A nanobody against a MATH domain

Target sequence: NPGPGFYTGKPGYKLCLRLHIQLPNSQRCANFISLFVHTMQGEYDSHLPWPFQGTIRLSILDQSEGLARQNHEEVMEAKPELLAFQRPTIHRNPKGFGYVTFMHLQALKQRTYVKDDTLLVRCEVVTRKILTNVRTDLLN

Starting nanobody: QVQLVESGGGLVQPGGRLRLSCAASGFTSNRVLIQWYRQSPGTERELVAAIFLAENTTDYGDSVKGRFTISRDNAKTTVYLEMNSLKPEDTATYYCSATEYSFQYWGRGTQVTVSS

Folding the sequences together gives this model.
């Protein structure tokens, strides 16, 4: 199941994450954690630019302490031509975008990615800022 | 645009060997999984071998372990399937597949026939 929805800001886009573990079979890639982002209908959508444009950083956090801590992360640019980044017409966009091969399962045994049976996933979003010169028209 | 081009198929006798090539291009990240699948008429596609390019991690189907080897040429992003000790049951169309991000791509396939 996808995770709960969250907003990138106020105002901002509503997103959710979908994480799952791929188990091997005769037809599928084996031994990976997959991680995907889905757009969701949010209360600010009519005031936001669409398609979504921005940078998305996905991380599985190293829960160890100290300076040797190193998260497992990948950075992707939104691809505005994809349906995954269009304004969704239903509650949750059925098309997501992300990585089937986000993290090999054996890598989870390294460092302290799992602590107390818990895996922490982080999604950081930087939306593309559109630089606009504000002009005051004195007509009417 | 991702492109996958297979080559190297052909007719070979049992016990023989072949090397298949998959020329793969157009990826925008290093987190690419290249897989070889095979399919005989009337059957489902079967995973033969896989290589995850970011870590050079390999995996094999049970029926080919010890006989087939998947490898890559880093400079050309070409992936190879070395097939040794071929058996008639290895006869199939072999497909190169790539997974990048949430997309999966397929080549057109190359025929391998093992027959005396």
């Amino acid at each position: 199941n996808p995770g709960p929805g969250f907003y990138t800001g106020k105002p901002g886009y509503k997103l959710c994450l979908r994480l799952h573990i791929q188990l091997p079979n005769s037809q599928r890639c084996a031994n990976f954690i997959s991680l995907f982002v889905h757009t969701m209908q949010g209360e600010y959508d009519s005031h936001l630019p669409w398609p979504f444009q921005g940078t998305i950083r996905l991380s599985i956090l190293d829960q160890s302490e100290g300076l040797a801590r190193q998260n497992h992360e990948e950075v992707m640019e939104a691809k505005p031509e994809l349906l995954a980044f269009q304004r969704p017409t239903i509650h949750r966009n059925p098309k997501g975008f992300g990585y089937v091969t986000f993290m090999h399962l054996q890598a989870l045994k390294q460092r302290t990615y799992v602590k107390d049976d818990t895996l922490l996933v982080r999604c950081e979003v930087v939306t593309r800022k559109i630089l606009t010169n504000v002009r005051t028209d004195l007509l009417n | 645009q991702v492109q996958l081009v297979e080559s190297g198929g052909g007719l070979v006798q049992p016990g023989g060997r072949l090397r298949l090539s998959c020329a793969a291009s157009g990826f925008t990240s290093n987190r690419v999984l290249i897989q070889w699948y095979r399919q005989s008429p009337g059957t489902e596609r079967e995973l033969v071998a896989a290589i995850f390019l970011a870590e050079n991690t390999t995996d094999y189907g049970d029926s080919v372990k010890g006989r087939f080897t998947i490898s890559r040429d880093n400079a050309k992003t070409t992936v190879y399937l070395e097939m040794n000790s071929l058996k008639p049951e290895d006869t199939a169309t072999y497909y190169c597949s790539a997974t990048e991000y949430s997309f999966q791509y397929w080549g057109r396939g190359t025929q391998v026939t093992v027959s005396s």

The target is a MATH domain-containing protein from a bony vertebrate. The site comprises its S26 to F32 stretch, its G96 to H104 stretch, and F36, E74, M76, K79 and L82. Residues are numbered sequentially along each chain, without an antibody scheme. All structures and binding effects here are computed predictions, not laboratory measurements. Each mutant is made from, and compared with, the template, the best nanobody so far.

What is the expected effect on binding of Y to L at position 101 with F to Y at position 103?

Prediction: Binding is greatly diminished. In the template's CDR3, Y101 lies against target F97 and Y99, and F103 against target L82 and F97. The mutant has no reliable pose. Losing a ring and adding a hydroxyl beside greasy residues could each contribute.

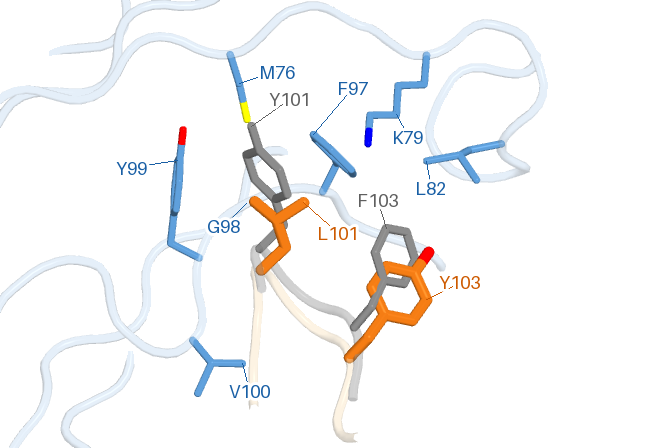
Y to L at 101 and F to Y at 103 near target L82, F97 and Y99, with old side chains gray, new ones orange and target residues blue. Throughout, dashed lines are the polar contacts of just the one model drawn; the text counts only contacts that most of the models share.

Suppose F to L at position 52, Y to T at position 101 and F to L at position 103 were present. Would the nanobody be a poorer binder?

Prediction: Yes, a far poorer one, with no dependable placement. Besides both CDR3 rings, it gives up the CDR2 ring that rests on target F32 and T101. Smaller side chains probably cover these surfaces less well.

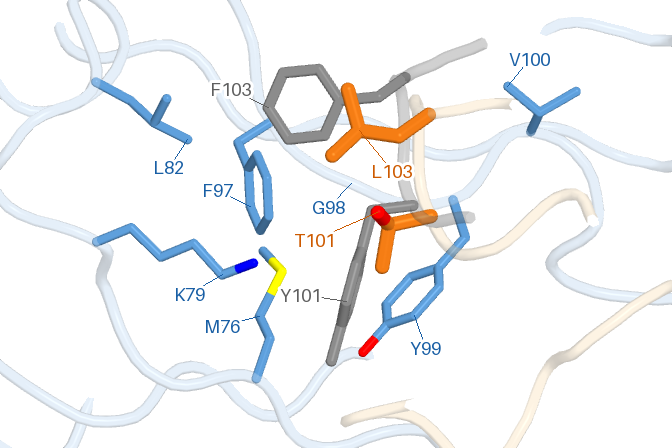
Y to T at 101 and F to L at 103 near target L82, F97 and Y99.

How do L to W at position 33, D to S at position 59 and S to Y at position 102 alter the interaction?

Prediction: It is severely weakened, and the pose becomes uncertain. Binder L33 in CDR1 normally meets target F32 and T101, while binder D59 only grazes target N31. Binder S102 sits against target F36 and pairs backbones with target G98. Large rings at 33 or 102 may not fit.

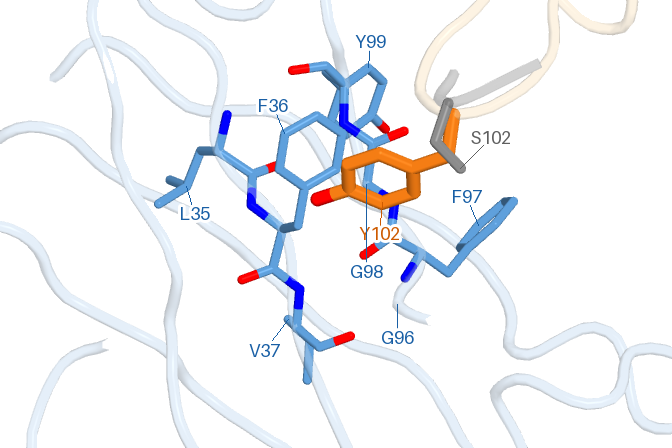
S to Y at 102, overlaid on the template's pose, near target F36 and G98.

Rate Y to P at position 101: helps, hurts, or neutral?

Prediction: Hurts badly, leaving no credible pose. Binder Y101 packs with its ring and also hydrogen bonds to target V100, backbone to backbone. Proline has neither the aromatic ring nor a backbone NH, so it plausibly disrupts both roles.

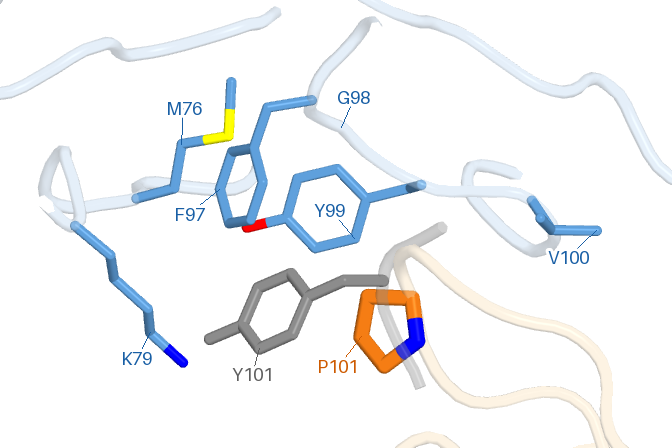
Y to P at 101 near target F97, Y99 and V100.

Should F to I at position 103 be avoided?

Prediction: No, it boosts binding. Binder I103 keeps the contact with target F97 but loses target L82, while binder Y101 gains target M76. The smaller hydrophobic residue may let CDR3 settle differently, though the contacts do not fully explain the gain. This mutant becomes the template.

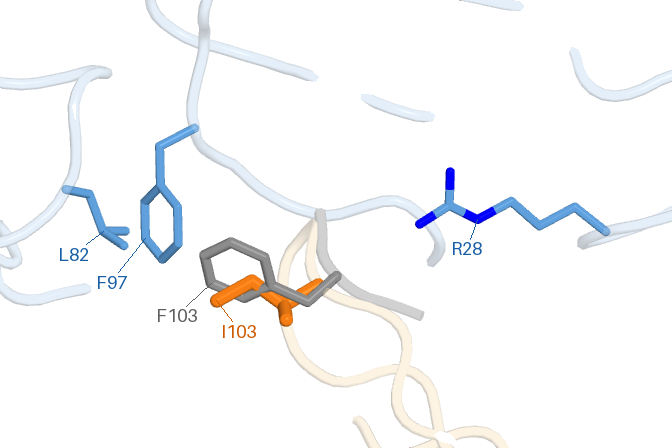
F to I at 103 near target L82 and F97.

Quick check on A to R at position 54, S to V at position 102 and Q to I at position 104: gain, loss, or wash?

Prediction: A large loss. Binder R54 forms a salt bridge with target E74, and binder I104 finds no steady partner. Binder V102 packs against target F36, F97 and G98 but lacks serine's hydrogen bonds to the G98 backbone. Binder Y101 also leaves target M76, and binder I103 leaves target F97. Disturbed CDR3 pairing may outweigh the new salt bridge.

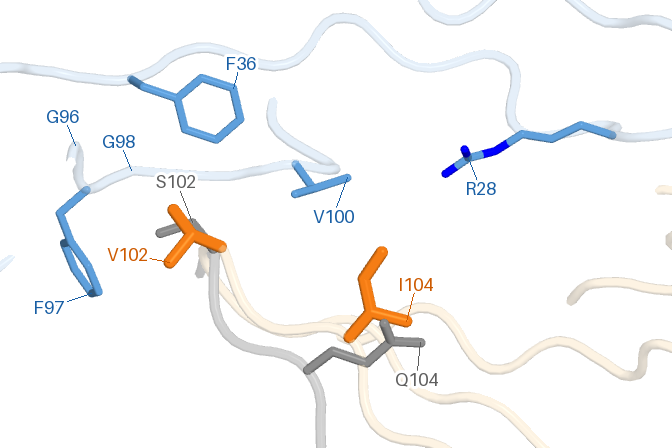
S to V at 102 and Q to I at 104 near target R28, F36, F97 and G98.

In short, what should T to D at position 28 with L to R at position 33 do to binding?

Prediction: Diminish it sharply, with no trustworthy pose remaining. Binder T28 only brushes target K79, whereas binder L33 packs against target T101. Putting a long, charged side chain in that contact is a plausible cause, but the mutations are not separated.

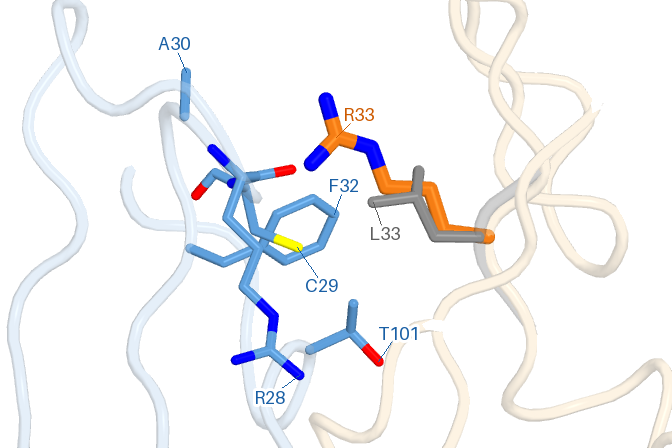
L to R at 33, overlaid on the template's pose, near target F32 and T101.

With R to I at position 31 and F to N at position 52, would the nanobody bind more poorly?

Prediction: Yes, much more poorly, and without a convincing pose. Binder R31 in CDR1 forms a salt bridge with target E74, lies against target Y99 and hydrogen bonds to the backbone of target T101 and F102. Isoleucine cannot supply those polar bonds, and asparagine is a small, polar substitute for the ring covering target F32.

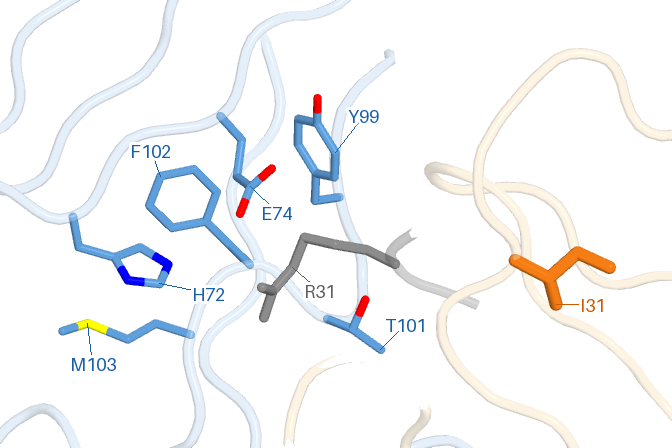
R to I at 31, overlaid on the template's pose, near target E74, Y99, T101 and F102.

State how L to F at position 33, T to L at position 57 and Y to S at position 101 alter the interaction.

Prediction: It is greatly diminished, and no pose is reliable. Serine cannot span target M76, K79, F97 and Y99 as binder Y101 does. Added bulk may also matter at binder 33, against target T101, or at binder 57, which only skims target H104.

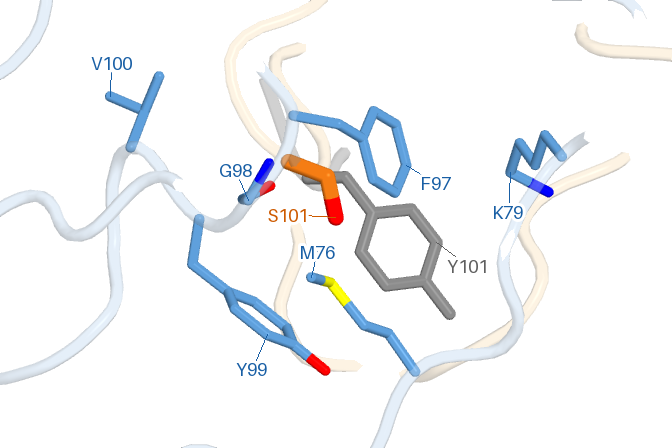
Y to S at 101, overlaid on the template's pose, near target M76, K79, F97 and Y99.

Does Q to I at position 104 help, hurt, or make no difference?

Prediction: It hurts. Binder Q104 has no steady contact, and isoleucine makes only a glancing one with target R28. Meanwhile binder R31 loses its packing on target Y99. In this setting, the greasy side chain seems to find too little surface to compensate.

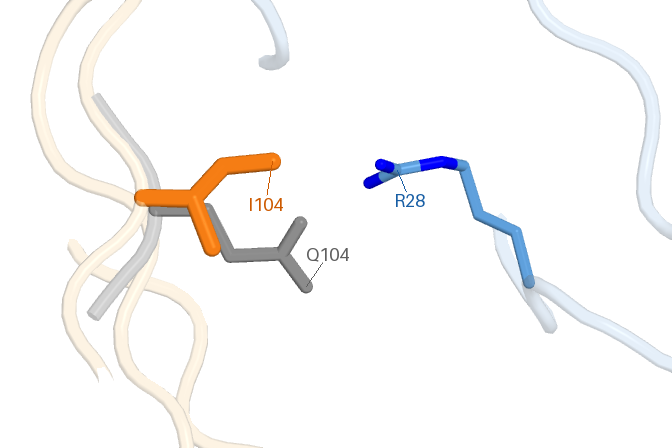
Q to I at 104 near target R28.

Should T to V at position 28 with F to K at position 52 be avoided?

Prediction: Yes, binding drops steeply and the pose is unresolved. Binder T28 is peripheral, just reaching target K79. The likelier cause is a flexible, charged lysine replacing the ring against target F32 and T101, although no mutant changes position 52 alone.

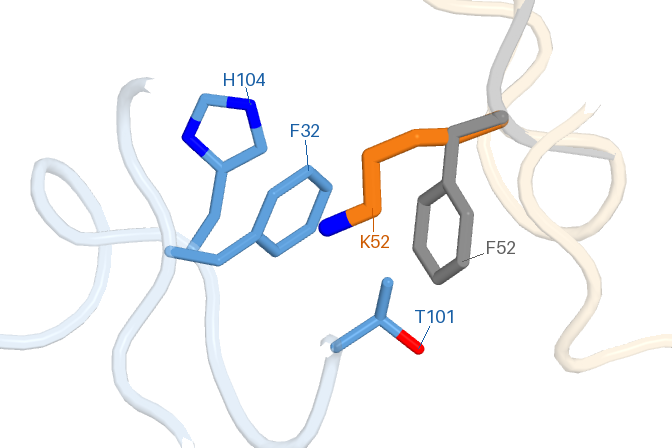
F to K at 52, overlaid on the template's pose, near target F32 and T101.

Gain, loss, or wash for A to R at position 54, T to V at position 99 and Q to I at position 104?

Prediction: Gain, with a shifted pose. Binder V99 adds target T101 to threonine's contact with target V100, and binder I104 now packs against target R28 and V100. Binder R54 has no steady partner. In the binder's framework, Y37 gains contacts with target Q27 and R28 and a hydrogen bond to the target S26 backbone. Binder Y101 loses target M76, and binder I103 loses target F97.

Since I104 alone is predicted to hurt, its value appears to depend on context, perhaps on forming a hydrophobic patch with binder V99. All three mutations enter the template.

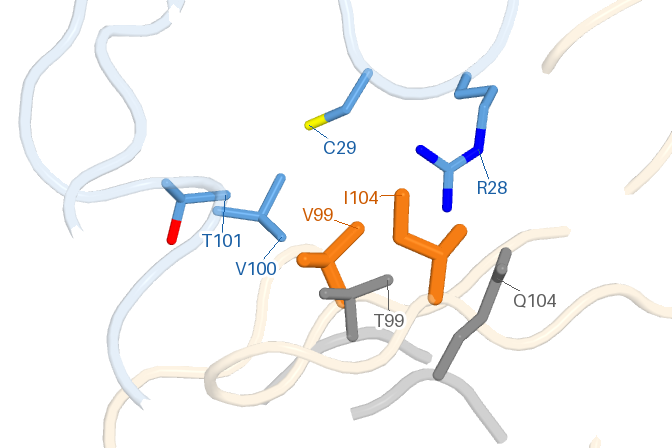
T to V at 99 and Q to I at 104 near target R28, V100 and T101.

What effect on binding is expected from Y to G at position 101 with I to L at position 104?

Prediction: A large decrease. Binder G101 keeps the backbone bond to target V100 but loses the packing against target K79, F97 and Y99. Binder L104 retains target R28 but not V100. Binder S102 also loses its bonds to target G98, and binder W106 leaves target R28. The side chains may be what holds the CDR3 backbone in place.

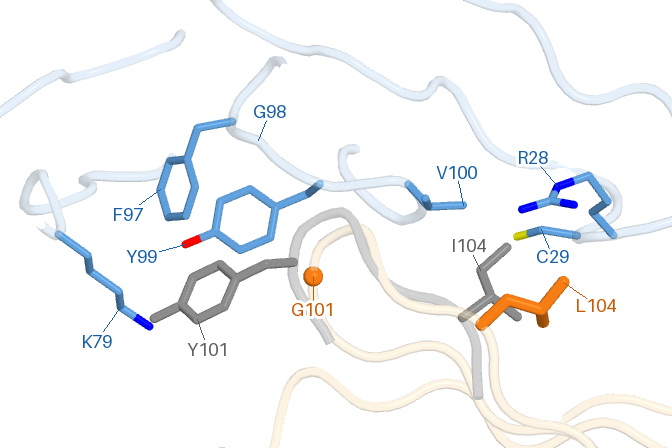
Y to G at 101 and I to L at 104 near target R28, F97, Y99 and V100.

Suppose T to I at position 57 and I to F at position 103 were present. Would binding be poorer?

Prediction: No, better. In the shifted pose binder I103 has no steady contact, and the restored phenylalanine reaches target L82 and F97. Binder I57 adds a light touch on target H104. The ring probably contributes, which would make the preferred size at 103 depend on the pose. Both mutations join the template.

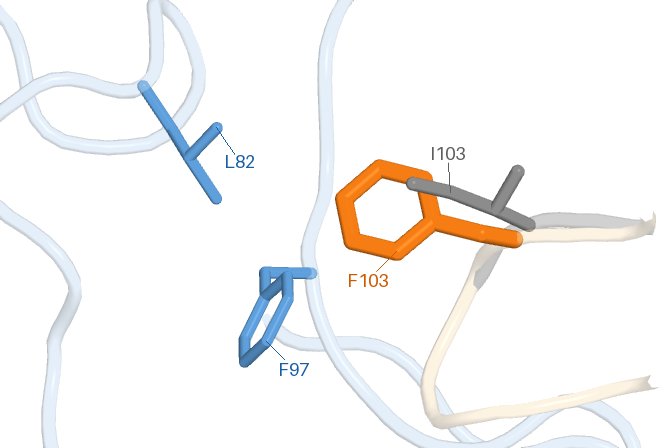
I to F at 103 near target L82 and F97.

How does D to Y at position 59 alter the interaction?

Prediction: It leaves it about the same. Binder D59 in CDR2 hydrogen bonds to target N31 and H104. Tyrosine gives up those bonds but still packs against that histidine, and binder Q35 gains contact with target C29. The changes seem to balance, and the template keeps D59.

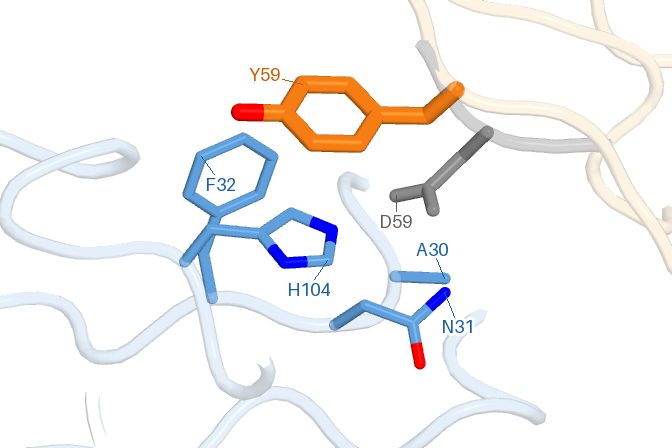
D to Y at 59 near target N31 and H104.

Rate R to Y at position 31, D to L at position 59 and Y to M at position 101: helps, hurts, or neutral?

Prediction: Hurts greatly, with no secure pose. The mutant removes the charge facing target E74, the group bonding to target N31 and H104, and the ring against target F97 and Y99. Since tyrosine is tolerated at 59, positions 31 and 101 are the stronger suspects.

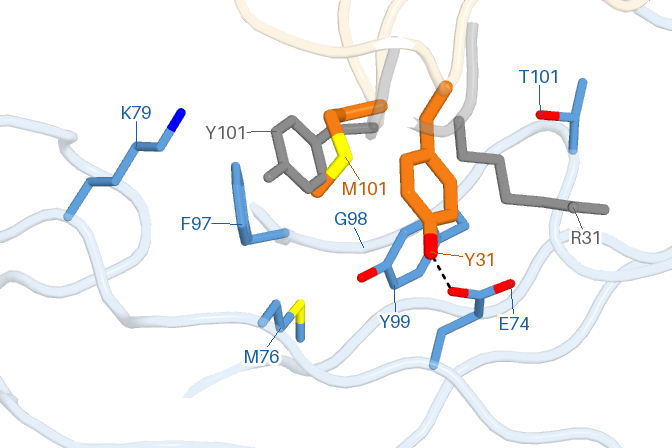
R to Y at 31 and Y to M at 101 near target E74, F97 and Y99.

Should R to P at position 31, L to F at position 33 and F to H at position 103 be avoided?

Prediction: Yes, binding falls a long way. Binder P31 loses all of arginine's contacts, and binder H103 trades target L82 and F97 for a faint touch on target V100. Binder F33 adds target C29 to its F32 and T101 contacts, and binder R54 picks up the salt bridge to target E74, but these apparently fail to compensate. Binder F52 also loses target T101.

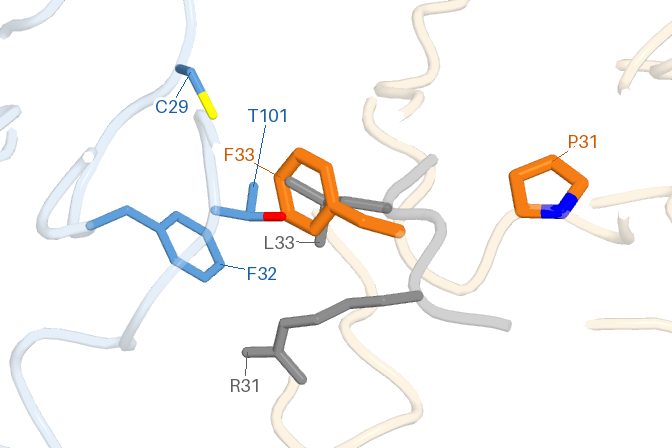
R to P at 31 and L to F at 33 near target C29, F32 and T101, with the template overlaid on the mutant's pose.

The best design overall has a confidently modelled interface and is predicted to bind far better than the start. It carries A to R at position 54, T to I at position 57, T to V at position 99 and Q to I at position 104.

Final nanobody: QVQLVESGGGLVQPGGRLRLSCAASGFTSNRVLIQWYRQSPGTERELVAAIFLRENITDYGDSVKGRFTISRDNAKTTVYLEMNSLKPEDTATYYCSAVEYSFIYWGRGTQVTVSS

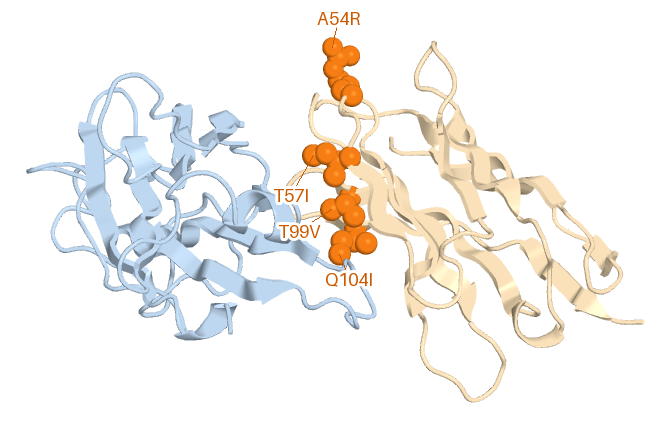
The final complex, with the target pale blue, the binder pale orange and side chains that differ from the start as orange spheres.

The predictions favor a CDR3 that pairs backbones with target G98 and V100, with tyrosine at 101 against target F97 and Y99 and a small serine at 102. They favor hydrophobic residues around it: V99 and I104 together over target V100, and, in the final pose, F103 against target L82 and F97.

Elsewhere they favor binder R31, linking target E74 with the backbone of target T101 and F102, and binder L33 and F52 over target F32 and T101. Binder framework residues, including Y37 and W106, engage the target's S26 to C29 loop. Binder position 59 accepts aspartate or tyrosine, and any separate benefit of R54 or I57 is unestablished.

The predictions disfavor proline or other non-aromatic residues at binder position 101, replacing R31, F52 or S102, and bulk or charge at 33. Apart from the proline, these warnings rest on combined mutations, so each is an inference.